Student: The target is the PINc domain of human exosome complex exonuclease RRP44: HYLLPDTNVLLHQIDVLEDPAIRNVIVLQTVLQEVRNRSAPVYKRIRDVTNNQEKHFYTFTNEHHRETYVEQEQGENANDRNDRAIRVAAKWYNEHLKKMSADNQLQVIFITNDRRNKE

The starting design is a 79-residue minibinder: SRREIEALLDRAKELFAEAKEELEENGADEDDFEMAEDLEREALQHLRYAIRNPEEYIDNFAERFEASIESDIRFIVGQ

Predicted structure:
Amino acid sequence: HYLLPDTNVLLHQIDVLEDPAIRNVIVLQTVLQEVRNRSAPVYKRIRDVTNNQEKHFYTFTNEHHRETYVEQEQGENANDRNDRAIRVAAKWYNEHLKKMSADNQLQVIFITNDRRNKE
Amino acid sequence: SRREIEALLDRAKELFAEAKEELEENGADEDDFEMAEDLEREALQHLRYAIRNPEEYIDNFAERFEASIESDIRFIVGQ
Repeated sequence: HYLLPDTNVLLHQIDVLEDPAIRNVIVLQTVLQEVRNRSAPVYKRIRDVTNNQEKHFYTFTNEHHRETYVEQEQGENANDRNDRAIRVAAKWYNEHLKKMSADNQLQVIFITNDRRNKE
Repeated sequence: SRREIEALLDRAKELFAEAKEELEENGADEDDFEMAEDLEREALQHLRYAIRNPEEYIDNFAERFEASIESDIRFIVGQ
């Protein structure tokens, strides 16, 4: 199982993600940049965790990848575009893990406090 | 294009070398140097992958990736 936290989870619960029991985390480029803009200390903690090979924290550069990049649509503000980019990248990553795995045990769990995603 | 990505690989090395010189002049601590080296290693590994797999990336990847490197450097140096 892989976890894909959103920006608010990283900003407010980084201590939970640093727990040795939490592994296999994917941080999207869109999310990482938002965290850096809002809290340099949290960003540095994410970098430190990513360097710990036992944690299996990975970054995915969704803003540069052809199949996950999204352009801002007319009338869309930056926050809405970023939310859409996150949803596109999470869906793409989940589909590609299932495609490339011989077993179907690999799953991506998107972690968010947004009530739209709890439905 | 592959050619643009190859040119960016060389430029990235120069950009990070200049950033590390600036960190040294500013008396930055060891943690800042470690972050700069980590970011350089990631950037160069990513560029090497992109050179081998240019079709996976957006058409203006080299331009956008260079901007992200410059943004990383401004963050490191501004800390």

How does it sit on the target?

Tutor: The structures and outcomes here are computed predictions, plausible but untested by experiment. The binder's second helix lies against target K44, R47, N51 and T61. The following loop makes backbone hydrogen bonds with target H64 and R66, and the third helix runs from target H64 and Y69 across to R36, A40 and Y43.

Student: The first step makes the swaps D38E, L39Y and E42D in the second helix. D38 hydrogen-bonds to target N51, while L39 rests against target R47 and E42 forms a salt bridge with it. What happens?

Tutor: Together they are expected to hurt. All three keep their partners, but the longer E38 comes close to target D48, so repulsion between acids may contribute. The starting design stays.

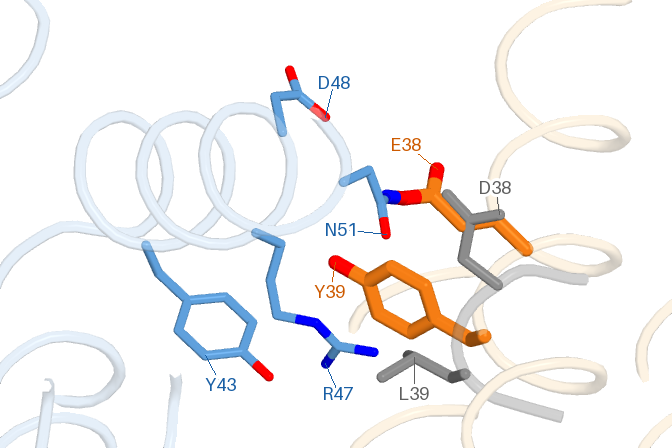
Binder swaps D38E and L39Y near target Y43, R47, D48 and N51, with old side chains gray, new ones orange and target residues blue. Here and below, any dashes link polar atoms that lie close in one sampled model; some don't hold up in repeat predictions, and the text doesn't count them.

Student: What about F65L, S71E and Q79D? In the third helix, F65 touches target H64 and S71 hydrogen-bonds to target R36. The terminal Q79 lies against target K44 and hydrogen-bonds to it.

Tutor: This variant is predicted to bind more weakly. E71 gains a salt bridge with target R36, but D79 has no lasting contact, and binder E55 and Y57 lose their backbone bonds to target R66. Those losses may outweigh the gain.

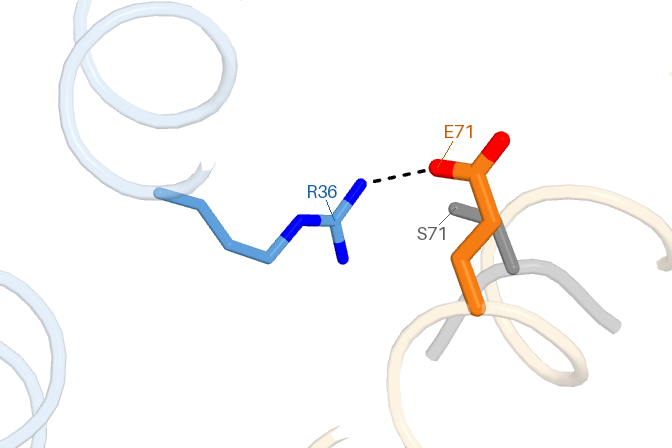
Binder swap S71E beside target R36.

Student: And M35D, S71Y and F75Y? M35, in the second helix, leans on target K44 and R47. S71 bonds to target R36, and F75, in the third helix, covers target R36, A40 and Y43.

Tutor: The combination is predicted to be strongly deleterious. The binder cannot be placed reliably, so contacts offer no explanation and no single swap can be blamed.

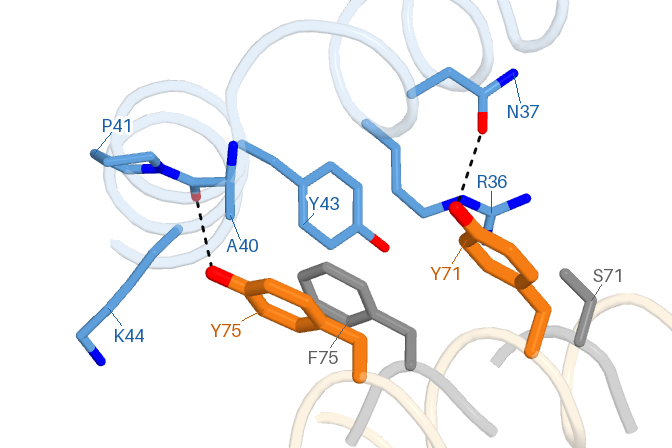
Binder swaps F75Y and S71Y with target R36, A40, Y43 and K44.

Student: Suppose the swaps are L39F and F75W, where L39 touches target R47 and F75 covers that same patch?

Tutor: The pair is predicted to be about neutral, so neither is kept. F39 adds contact with target Y43 and W75 reaches target K44, while binder Q79 stops packing against that lysine. The changes may offset one another.

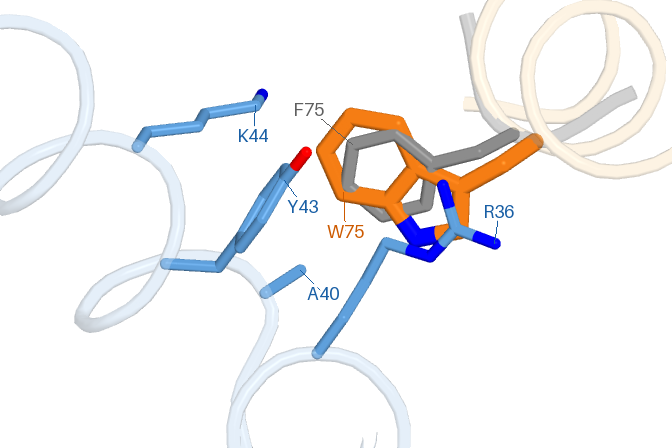
Binder swap F75W with target R36, A40, Y43 and K44.

Student: How about Y57M and F65I? Both old rings touch target H64, and Y57, in the loop, also has a backbone hydrogen bond to target R66.

Tutor: These are predicted to improve binding, and both enter the best design so far. M57 keeps the backbone bond but leaves target H64, which I65 still touches. Binder H46 now packs against that histidine and hydrogen-bonds to it and to target T61, although L39 loses target R47. Removing bulky rings may let H46 settle in, but the swaps share the credit.

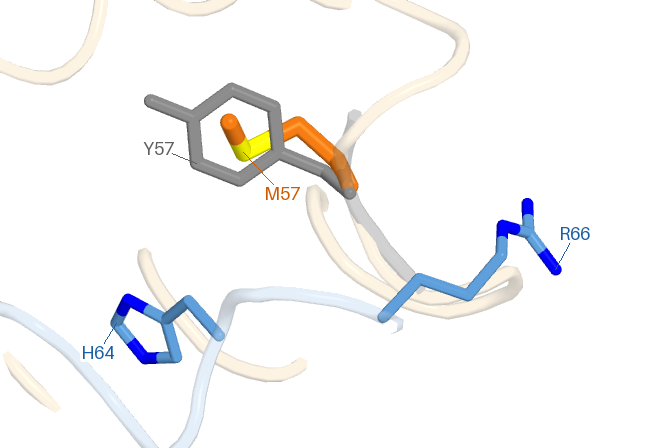
Binder swap Y57M near target H64 and R66.

Student: What do I58Y, F75Q and Q79Y do to that design? Loop residue I58 pairs its backbone with target H64 and nestles against H64 and Y69. F75 covers the patch around target A40, and Q79 bonds to target K44.

Tutor: They are expected to hurt badly, and no trustworthy arrangement emerges. Crowding at binder position 58 or losing the ring at 75 could be responsible, but both are guesses.

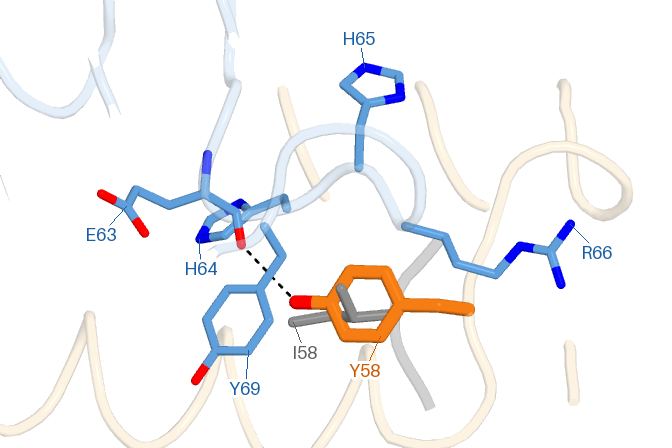
Binder swap I58Y with target H64, R66 and Y69.

Student: And F75W alone, replacing the ring that lies on target R36, A40 and Y43?

Tutor: It is predicted to boost binding slightly, and it is carried forward. W75 keeps those contacts and extends to target K44. The broader indole probably covers more of this helix face, where the hydrocarbon stems of arginine and lysine offer packing surface.

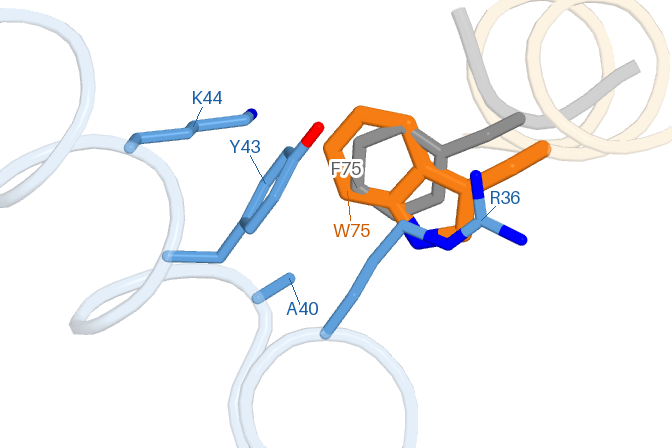
Binder swap F75W against target R36, A40, Y43 and K44.

Student: Next come E42D, I58V and R64K. E42 pairs with target R47 and hydrogen-bonds to target T59. I58 sits against target H64 and Y69, and binder R64, in the third helix, touches and hydrogen-bonds to that tyrosine.

Tutor: This version is predicted to bind more tightly and becomes the best design so far. D42 keeps the salt bridge, though not the bond to target T59, and V58 keeps the isoleucine's contacts. Binder K64 holds target Y69 and also touches target H64, which gains a hydrogen bond from binder S68. Smaller side chains may allow a closer fit.

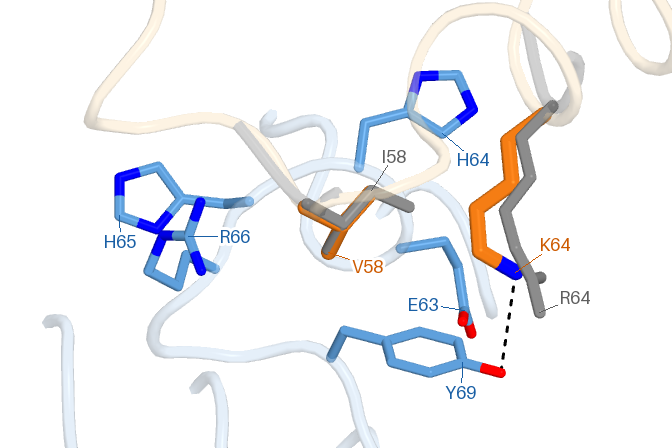
Binder swaps I58V and R64K near target H64, R66 and Y69.

Student: What does I65S do, given that I65 rests on target H64?

Tutor: It is predicted to impair binding. Serine only grazes the histidine, and a salt bridge that binder D38 has by now formed with target R47 disappears. Position 65 probably needs enough nonpolar bulk to support the ring, so isoleucine stays.

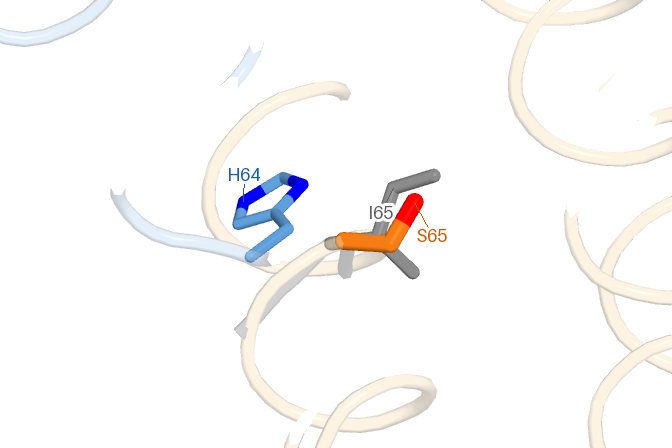
Binder swap I65S beside target H64.

Student: And L39W? In the best design so far, L39 is back against target R47.

Tutor: That is predicted to diminish binding sharply. W39 touches target Y43 as well as R47, but binder M35 and D38 lose their hold on that arginine, and S68 loses its bond to target H64. The large ring may displace its neighbors. Neither earlier step with an aromatic here is expected to help either, though both include other swaps.

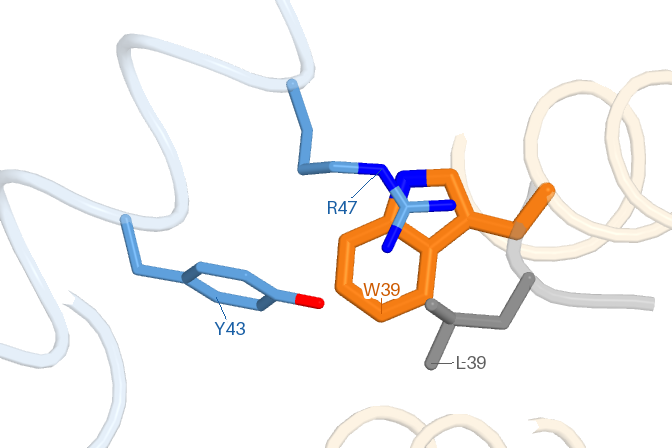
Binder swap L39W with target Y43 and R47.

Student: What about D72W, where the third helix has a salt bridge to target R36?

Tutor: This swap is expected to hurt a great deal. Tryptophan hardly reaches the arginine, and binder S71 loses its hydrogen bond to it too. The likely lesson is that target R36 needs a negative partner here, which bulk cannot replace.

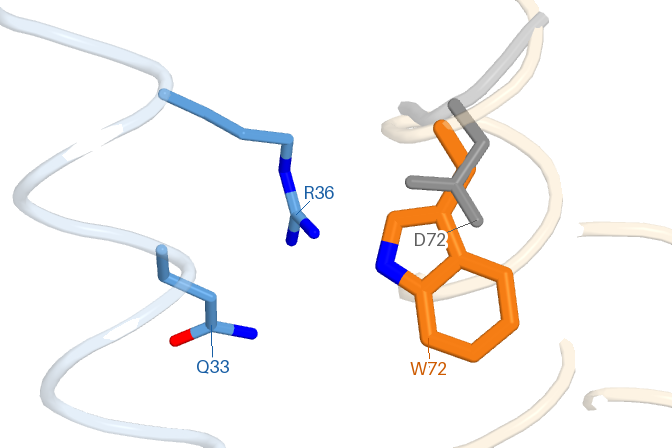
Binder swap D72W near target Q33 and R36.

Student: V58I restores the original loop residue. V58 pairs its backbone with target H64 and touches target H64 and Y69. Does one carbon matter?

Tutor: The reversal is predicted to be deleterious. I58 makes the same contacts, but binder K64 no longer packs against target H64 or Y69, and D38 loses its salt bridge. This isolates a benefit of valine, perhaps because it leaves room for the lysine.

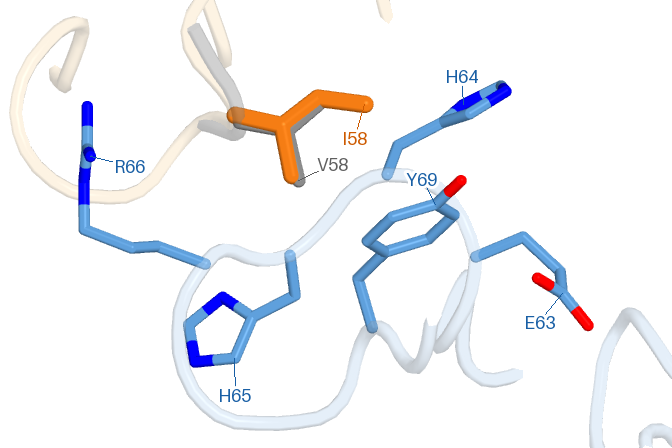
Binder swap V58I with target H64, R66 and Y69.

Student: And M57W next door? M57 contributes a backbone hydrogen bond to target R66.

Tutor: The variant is predicted to bind far more weakly. W57 keeps that bond and lies against target H64 and H65. However, binder E56 comes near the like-charged target D114, and the links from D38 to target R47 and S68 to target H64 vanish. The ring may shift the binder unfavorably, despite new hydrogen bonds to target N117.

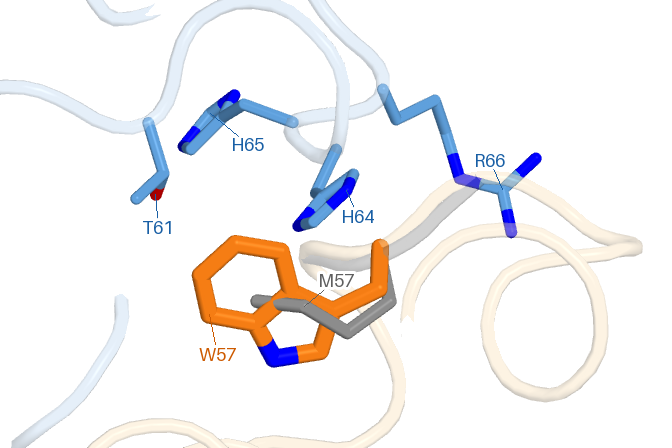
Binder swap M57W near target T61, H64, H65 and R66, with the old binder laid onto the new pose.

Student: What of D59Q and D72K? Loop residue D59 forms a salt bridge with target R66, as D72 does with target R36.

Tutor: They are predicted to impair binding severely, leaving the binder's position uncertain. Removing one acid and reversing the other's charge plausibly deprives both arginines of partners, though the two effects cannot be separated.

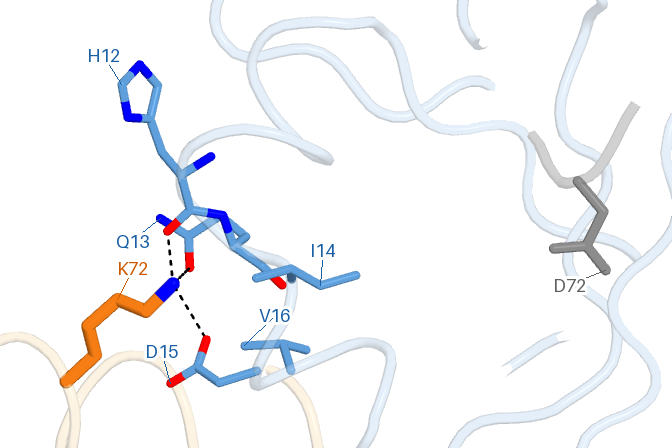
Binder swap D72K with target H12 through V16, with the old binder laid onto the new pose.

Student: How about D29S and S68T? D29 sits in a loop without a stable target contact, and S68, in the third helix, hydrogen-bonds to target H64.

Tutor: They are expected to make little difference and are not kept. S29 still has no steady partner. T68 keeps the bond and adds packing on target H64, while binder K64 loses its own, possibly an even trade.

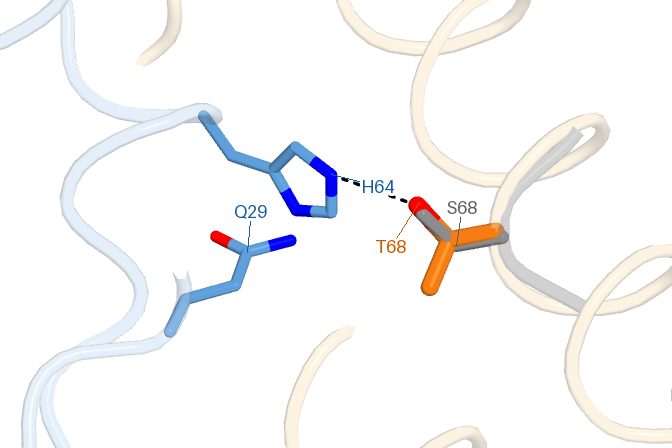
Binder swap S68T near target Q29 and H64.

Student: Which design comes out best overall?

Tutor: The one carrying E42D, Y57M, I58V, R64K, F65I and F75W: SRREIEALLDRAKELFAEAKEELEENGADEDDFEMAEDLERDALQHLRYAIRNPEEMVDNFAEKIEASIESDIRWIVGQ

It is predicted to bind far more tightly than the start, with moderate confidence in the modelled interface.

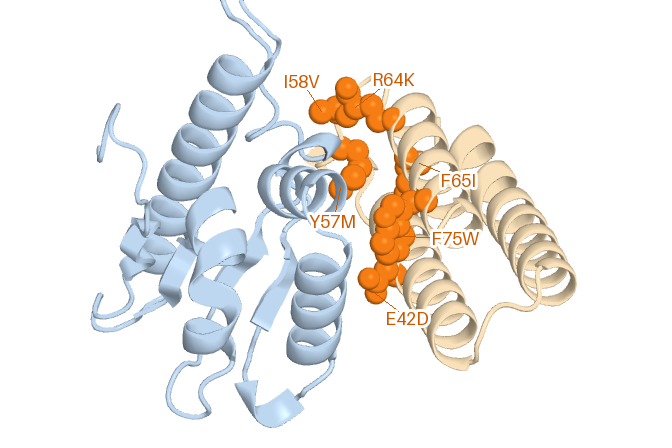
The final complex, with the target pale blue, the binder pale orange and side chains that differ from the start as orange spheres.

Student: So what does this target want from a binder?

Tutor: The predictions favor acids facing its arginines: binder D38 and D42 at target R47, D59 at target R66, and D72 at target R36. They also favor a broad aromatic at binder position 75, with tryptophan slightly ahead of phenylalanine.

Around target H64, R66 and Y69, they favor a loop bonded through its backbone and side chains of modest size: methionine at binder position 57, valine at 58, lysine at 64 and nonpolar isoleucine at 65. Binder H46 and a small hydroxyl residue at 68 supply hydrogen bonds to target H64.

They argue against tryptophan at binder positions 39, 57 or 72, serine at 65, and giving up the salt bridges. An added contact seems worthwhile only when the surrounding ones survive.